The target is an ester cyclase from Bacteroidota. Its binding site lies mainly across a set of strands, where nonpolar and aromatic side chains sit among charged ones, with loops at the margins.

Target sequence: MDTPTSTRTIIADFIENIWNKNRFETLDDYLHPEFIDHSLPASFPANQQGLKQWIQATSAAFEHQTGIEEQVTEGDTVMIKFTMQVRQIGVWRGIEPMGAEASVVGYRCFKVSDGKIREHWALLDGNSLENQLRNSTHGCKIQV

The starting minibinder has 64 residues and meets this site with two helices.

Starting sequence: DEEEEEEEDEDEIVKRLRRARKFKIFLKQALAMFKDNGSQNPDEKQNGKSMIEILTEKIKKLEQ

Structure prediction before any mutation:
């Protein structure tokens, strides 16, 4: 038998509605009351509010769209491989926005409990993203 | 009582083993990506290690 449809649907819906569309008024529909995010910077609370703040910061620096490339489930653990397409619109890591576009690959791991995301981890290739932004300036700025 | 929630015939066992193998390959690819490319940006380095530990543990369980 397939994994429960609600578990599979929740992850895809969370990505689309929260990450891609910033519909934060629905965040409680996806996140468990005891939600913990293990991958936020230490200066952020490791909870729903910290995740919201992180996504808001991402949306301030980038127009972004996450596509799920592959999803696998084992027990109550779900992992996705994703690609995030971005266009830089704000300062990120001290890099001024010059309209650069980039594509970054990452993985997210979720623990799902009671039909909601209870724990989250993420691994992104942030160095690749940074290199793409620095190297994708318009041609007149590639000079050494 | 004697309720067994799950009895697998050979087709279901094959499907389950196939899913477990796919999951293990997926986890190993993720782990390799972070070992080769470093990890999180400097602001997130601590969290990268946590994910690596989770992936390593899951791989060990699936290989047992």
């Amino acid at each position: 038998m397939d994994t429960p449809t609600s578990t599979r649907t929740i992850i895809a819906d969370f990505i689309e509605n929260i990450w891609n569309k910033n519909r934060f008024e629905t965040l409680d529909d996806y996140l468990h009351p005891e939600f913990i995010d293990h991958s936020l910077p230490a200066s952020f609370p490791a909870n729903q509010q910290g995740l919201k703040q992180w996504i808001q910061a991402t949306s301030a620096a980038f127009e972004h769209q996450t596509g799920i490339e592959e999803q696998v489930t084992e027990g109550d653990t779900v992992m996705i491989k994703f690609t995030m397409q971005v266009r830089q619109i704000g300062v990120w890591r001290g890099i001024e926005p010059m309209g650069a576009e980039a594509s970054v690959v990452g993985y997210r791991c979720f623990k799902v409990s009671d039909g909601k995301i209870r724990e989250h981890w993420a691994l992104l290739d942030g160095n690749s993203l940074e290199n793409q932004l620095r190297n994708s300036t318009h041609g007149c700025k590639i000079q050494v | 009582d004697e309720e067994e929630e799950e009895e697998e015939d050979e087709d279901e066992i094959v499907k389950r083993l196939r899913r477990a193998r796919k999951f293990k390959i997926f986890l190993k690819q993720a782990l390799a990506m972070f070992k080769d490319n470093g990890s999180q940006n400097p602001d997130e380095k601590q969290n990268g290690k946590s994910m690596i530990e989770i992936l390593t543990e899951k791989i060990k369980k699936l290989e047992q």

All structures and binding changes here come from computation, and none is measured in a laboratory. Each mutant is compared with the parent, meaning the best design so far. Swaps are always in the binder.

Problem. Is Phe23 to Tyr predicted to be tolerated without loss of affinity?

Solution. Yes, with predicted affinity about unchanged. In helix 1, Phe23 rests against the target's Val72, Glu74 and Met79. Tyrosine adds a hydrogen bond to Glu74 but leaves Met79 as the binder shifts. The gain and loss may cancel, and the parent stays.

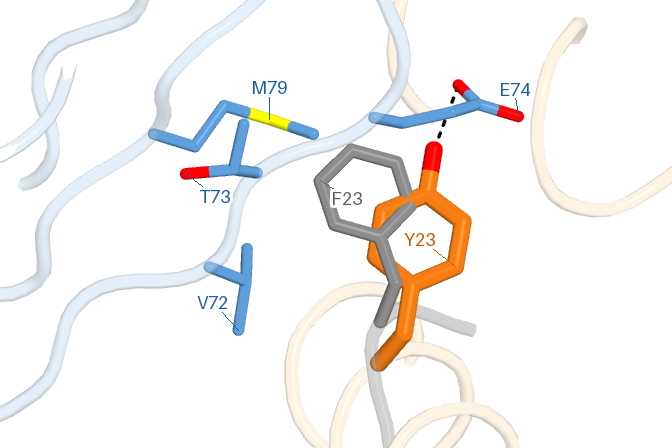
Phe23 to Tyr beside the target's Val72, Glu74 and Met79, with the old side chain gray, the new one orange and target residues blue. These views use one predicted model apiece and draw its polar contacts as dashes; only those that persist from model to model count as bonds in the text.

Problem. How is predicted binding affected by Phe26 to Gln with Ser39 to Ala?

Solution. Hardly at all, so neither swap is kept. Phe26, in helix 1, spans the target's Glu70, Val72, Met79, Ile80, Lys81 and Tyr107, while glutamine reaches only Val72 and Met79. In the loop, alanine gives up Ser39's faint contact with the target's Leu124 and Asp125. The broad coverage of the ring at 26 seems dispensable.

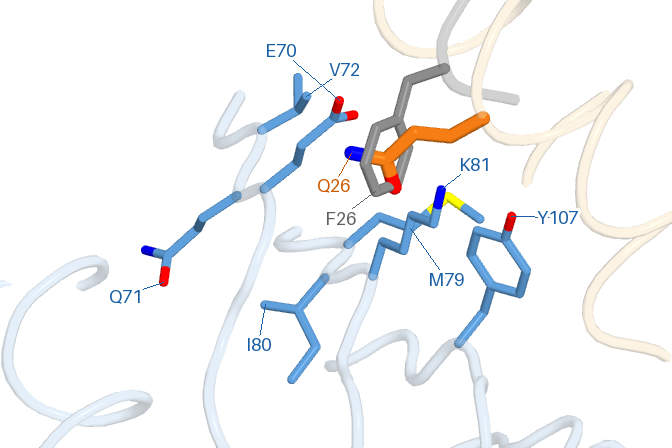
Phe26 to Gln near the target's Glu70, Val72, Met79, Lys81 and Tyr107.

Problem. Is the mutant with Phe26 to Asp and Met51 to Tyr worth pursuing for binding?

Solution. No, it is predicted to bind far worse, and the model cannot place it reliably. Aspartate could put a negative charge near the target's Glu70. Tyrosine could crowd the spot where flexible Met51, in helix 2, meets the target's Tyr107, Trp121 and Leu123. Either swap may be responsible.

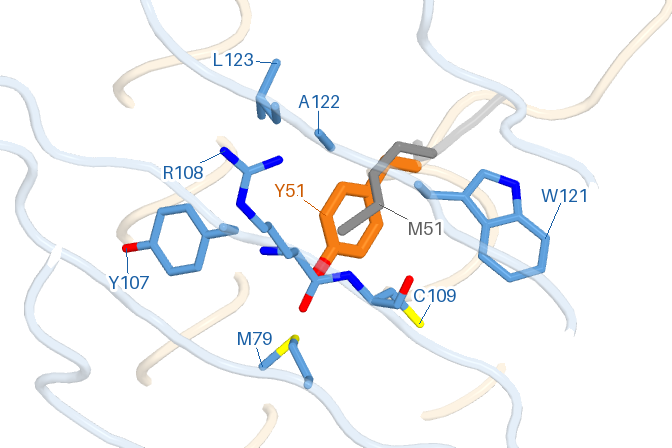
Met51 to Tyr among the target's Tyr107, Trp121 and Leu123.

Problem. Could Gln40 to Ile with Leu62 to Phe give the binder a tighter hold?

Solution. No, the predicted hold is looser. In the parent, loop residue Gln40 grazes the target's Arg93, and Leu62 in helix 2 touches its Glu74. Greasier side chains may suit these charged neighbors poorly, but the mutant's placement is too uncertain to tell.

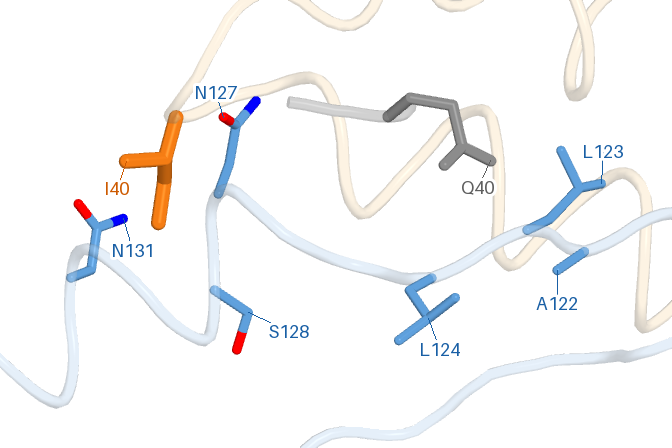
Gln40 to Ile, laid onto the parent's pose, near the target's Leu123, Leu124 and Asn127.

Problem. Does the mutant with Gln40 to Glu and Met51 to Leu bind less well than the parent?

Solution. No, it is predicted to bind better, and it becomes the parent. Glu40 has no lasting target contact. Leu51 trades methionine's three partners for the target's Met79, a good nonpolar match, though neither swap can be credited alone. The binder shifts, and its Asp43 reaches the target's Pro41. In this new parent, the binder's Gln29 also hydrogen-bonds to the target's Tyr107, and its Glu44 pairs with Arg93.

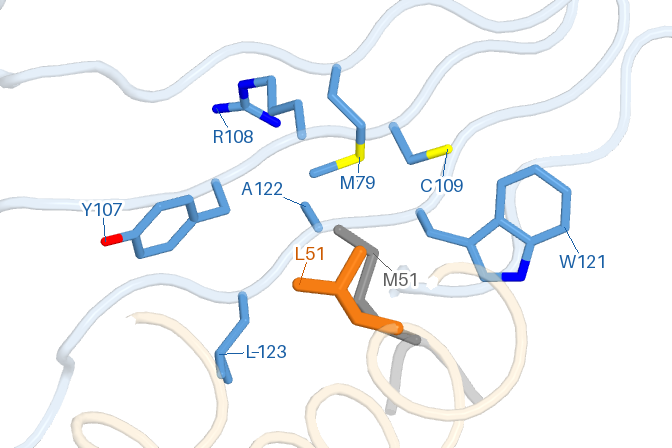
Met51 to Leu among the target's Met79, Tyr107, Trp121 and Leu123.

Problem. Are Phe26 to Trp and Met33 to Tyr tolerated together?

Solution. No, predicted affinity falls sharply. Trp26 gains the target's Tyr107 but loses Met79 and Ile80. Met33 lies along the target's Tyr107, Leu123, Leu124 and Asp125, whereas tyrosine keeps only Asp125, with a hydrogen bond. The binder moves and its Glu44 loses Arg93. Two larger side chains on helix 1 may be more than this surface accommodates.

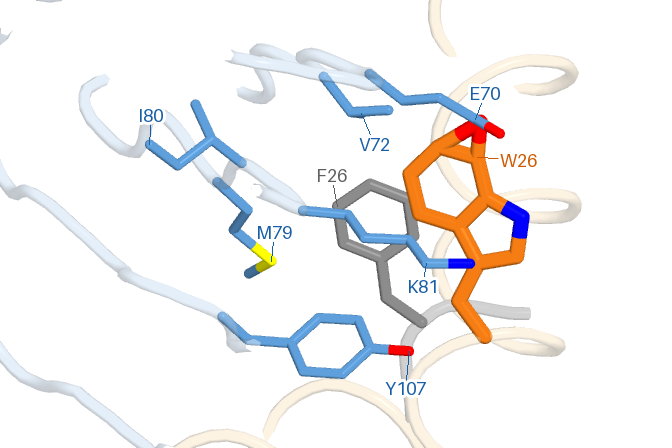
Phe26 to Trp near the target's Glu70, Val72, Met79, Lys81 and Tyr107.

Problem. What does Phe23 to Met do to predicted binding?

Solution. It weakens it. Methionine keeps the ring's target partners, Val72, Glu74, Thr77 and Met79, and adds Thr73. However, the binder shifts and its Gln29 loses the hydrogen bond to Tyr107. A flexible chain may seat helix 1 less firmly than a flat ring.

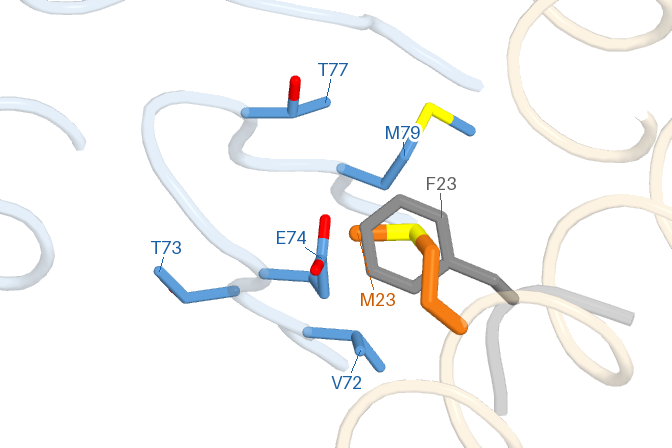
Phe23 to Met against the target's Val72, Thr73, Glu74, Thr77 and Met79.

Problem. Is the mutant with Arg19 to Leu and Lys58 to Ala worth pursuing?

Solution. No, predicted binding is much poorer, and no dependable arrangement emerges. In the parent, Arg19 of helix 1 touches the target's Glu74. Lys58 of helix 2 forms a salt bridge with that glutamate, hydrogen-bonds to its backbone and leans on Thr77. Removing both positive charges probably leaves Glu74 without a partner, although their separate effects are unknown.

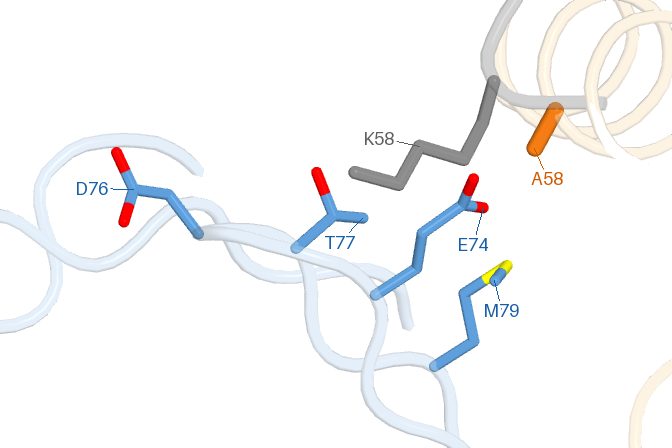
Lys58 to Ala near the target's Glu74, Asp76 and Thr77.

Problem. Could Asn47 to Pro tighten the binder's hold?

Solution. No, the modelled hold loosens. Asn47, in helix 2, hydrogen-bonds to the backbone of the target's Ser39. Proline cannot donate that bond, makes no stable target contact and may distort the helix. Nearby, the binder's Asp43 and Glu44 also lose their links to Pro41 and Arg93.

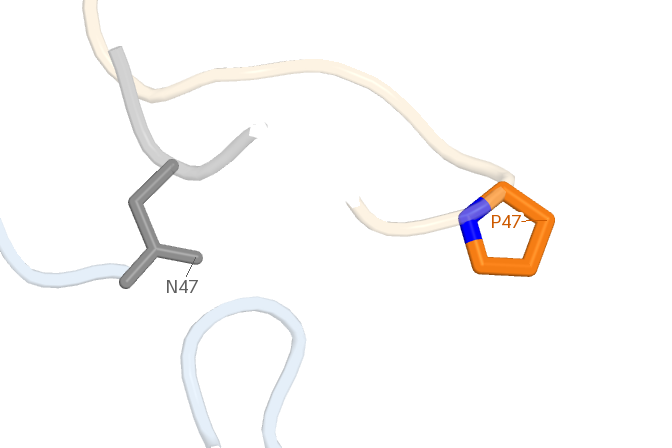
Asn47 to Pro, with the old binder laid onto the new pose and no target residue close enough to draw.

Problem. Does the Ile54 to Lys mutant bind less well than the parent?

Solution. No, it is predicted to bind about as well, and the parent stays. Ile54, in helix 2, sits against the target's Trp121. Lysine keeps that contact and adds Cys109, so its hydrocarbon stem may stand in for isoleucine.

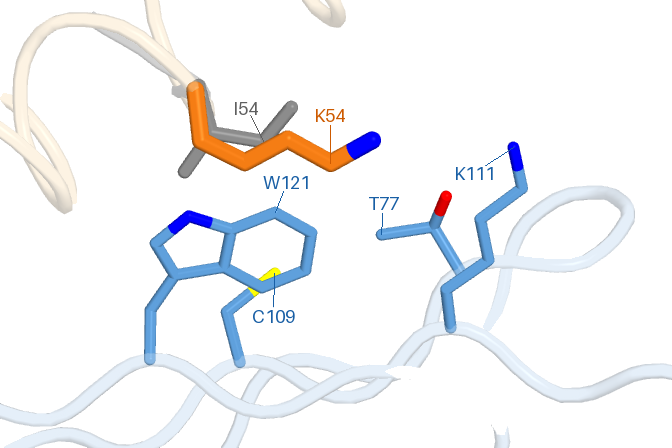
Ile54 to Lys near the target's Cys109, Lys111 and Trp121.

Problem. Is Glu44 to Ala tolerated without loss of affinity?

Solution. No, predicted affinity drops. Glu44, in helix 2, forms a salt bridge with the target's Arg93 and touches Gly126. Alanine only brushes the target's His38 and Ser39, and the shifted binder loses Asn47's hydrogen bond too. The charge pair probably helps hold this end in place.

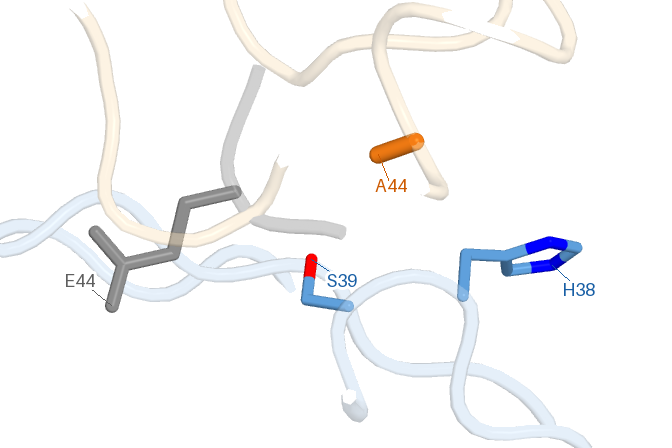
Glu44 to Ala near the target's His38 and Ser39, with the old binder laid onto the new pose.

Problem. How is binding affected by Glu44 to Tyr?

Solution. Very negatively, in the prediction. Tyrosine also forfeits the salt bridge and merely skims the target's His38, Ser39, Ala122 and Leu123. The binder moves, separating its Gln29 from Tyr107. Bulk appears to be no substitute for charge here.

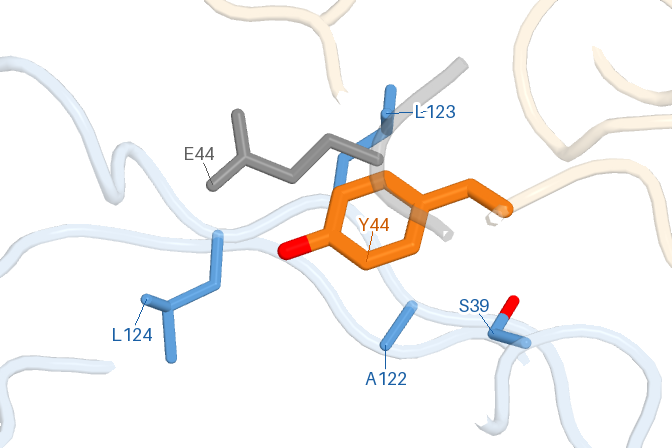
Glu44 to Tyr near the target's Ser39, Ala122 and Leu123, with the old binder laid onto the new pose.

Problem. Is the mutant with Met33 to Trp and Asp43 to Met worth pursuing?

Solution. No, it is expected to bind worse. Trp33 keeps the target's Tyr107 and Asp125 and gains Val105, but leaves Leu123 and Leu124. Met43, in helix 2, loses aspartate's contact with the target's Pro41. A rigid ring may follow the surface at 33 less well than methionine, but either swap could cause the decline.

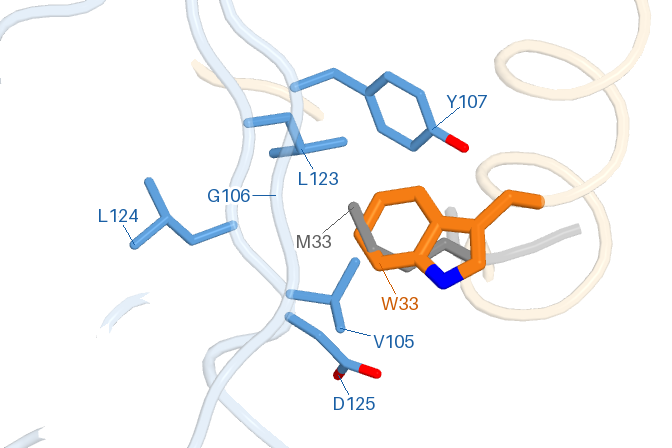
Met33 to Trp near the target's Val105, Tyr107, Leu123 and Asp125.

Problem. Could Phe26 to His with Ala30 to Gly give a tighter hold?

Solution. No, the predicted hold is far looser. Of phenylalanine's target partners, histidine keeps only Lys81, although its backbone hydrogen-bonds to Tyr107. Gly30 loses alanine's light touch on the target's Tyr107 and Leu123. Leaving Val72 and Met79 may be costly, and glycine may also destabilize helix 1.

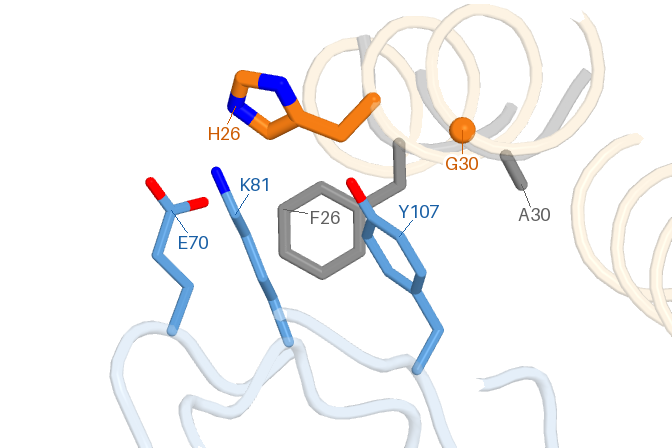
Phe26 to His and Ala30 to Gly near the target's Glu70, Lys81 and Tyr107, with the old binder laid onto the new pose.

Problem. Does the Phe23 to Ser mutant bind less well than the parent?

Solution. Yes, far less well in the prediction. Serine touches the target's Val72 and hydrogen-bonds to Glu74, but loses Thr77 and Met79 as the binder shifts. Tyrosine also bonds to Glu74 and is tolerated in the starting design, which suggests that the missing ring is the trouble.

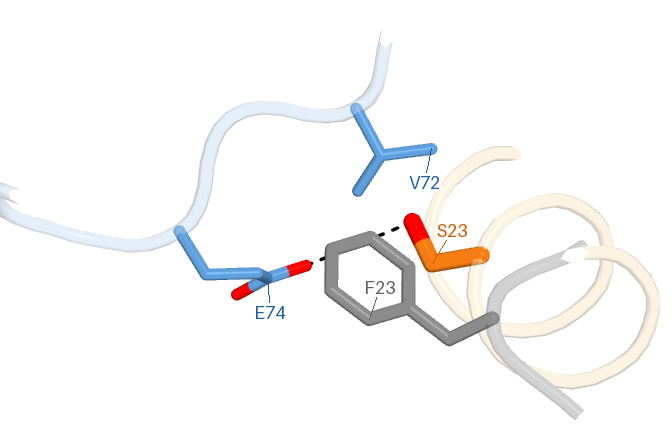
Phe23 to Ser beside the target's Val72 and Glu74, with the old binder laid onto the new pose.

Problem. Is Lys58 to Arg tolerated without loss of affinity?

Solution. No, much predicted affinity is lost. Arginine keeps both bonds to the target's Glu74 and adds a hydrogen bond to Thr77, so local contacts do not explain the result. Its larger tip may displace the binder, whose Arg19 leaves Glu74 and whose Gln29 leaves Tyr107.

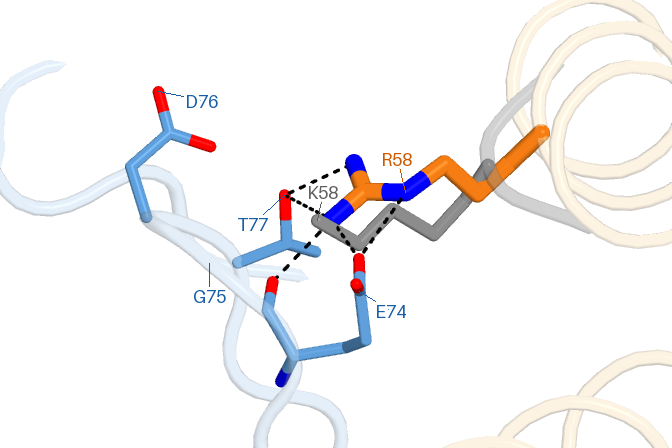
Lys58 to Arg beside the target's Glu74, Asp76 and Thr77.

Problem. How is predicted binding affected by Leu51 to Val?

Solution. It suffers badly. Valine exchanges the target's Met79 for Trp121, Ala122 and Leu123, and the salt bridge from the binder's Glu44 to Arg93 disappears. Shorter and branched next to the backbone, valine suits helices less well than leucine and may seat helix 2 differently.

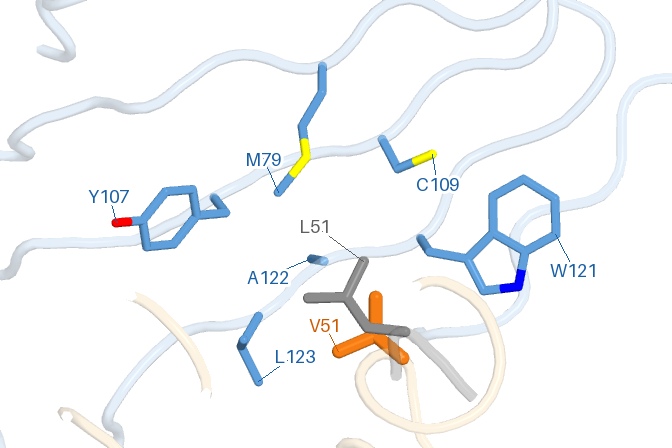
Leu51 to Val among the target's Met79, Trp121, Ala122 and Leu123.

Problem. Is the Phe26 to Leu mutant worth pursuing for binding?

Solution. Yes, it is predicted to bind better, and it becomes the parent. Leucine keeps the target's Glu70, Val72 and Met79 while releasing Ile80 and Lys81. The binder's Gln29 now hydrogen-bonds to Lys81 and its Phe34 reaches Leu123, though Leu51 leaves Met79. The smaller side chain plausibly covers the nonpolar patch while freeing Lys81 for a polar partner.

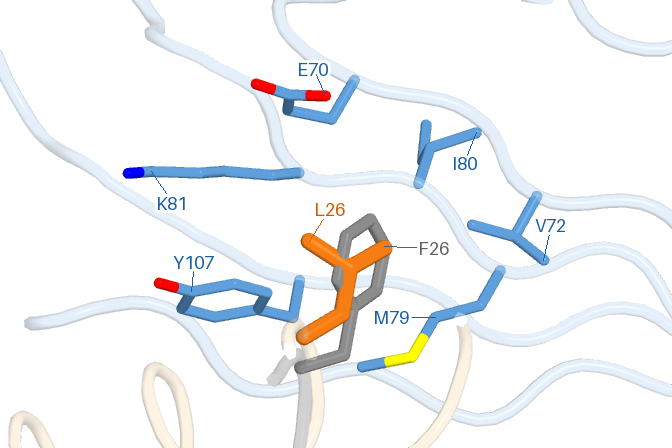
Phe26 to Leu near the target's Glu70, Val72, Met79 and Lys81.

The best design overall carries Phe26 to Leu, Gln40 to Glu and Met51 to Leu. It is predicted to bind far better than the starting design, and its interface is modelled with confidence.

Final sequence: DEEEEEEEDEDEIVKRLRRARKFKILLKQALAMFKDNGSENPDEKQNGKSLIEILTEKIKKLEQ

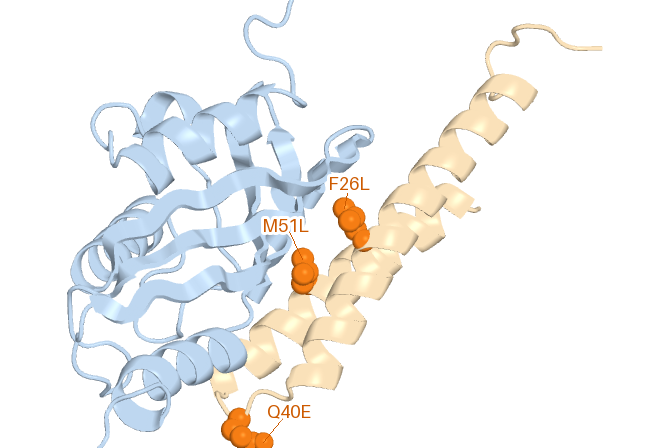
The final complex, with the target pale blue, the binder pale orange and side chains that differ from the start as orange spheres.

The predictions favor a binder that covers the target's Val72 and Met79 with an aromatic ring at 23 and a medium nonpolar side chain, leucine, at 26. Further along helix 1, they favor keeping Gln29 for hydrogen bonds to the target's Lys81 and Tyr107, and flexible Met33 across Tyr107 and Leu123. On helix 2, leucine at 51 is preferred to valine beside the target's Trp121, while 54 accepts isoleucine or lysine. Around this core, the favored polar anchors are Glu44 for the target's Arg93, Asn47 for its Ser39 backbone, and Lys58, with Arg19 alongside, for its Glu74.

The predictions argue against losing the ring at 23 or the charge at 44, and against proline at 47 or arginine at 58. Larger rings at 26, 33 and 51, aspartate or histidine at 26, and glycine at 30 also look unfavorable, though each is tested only in a pair. Extra contacts at one position often bring no predicted gain when the binder shifts and loses its anchors elsewhere.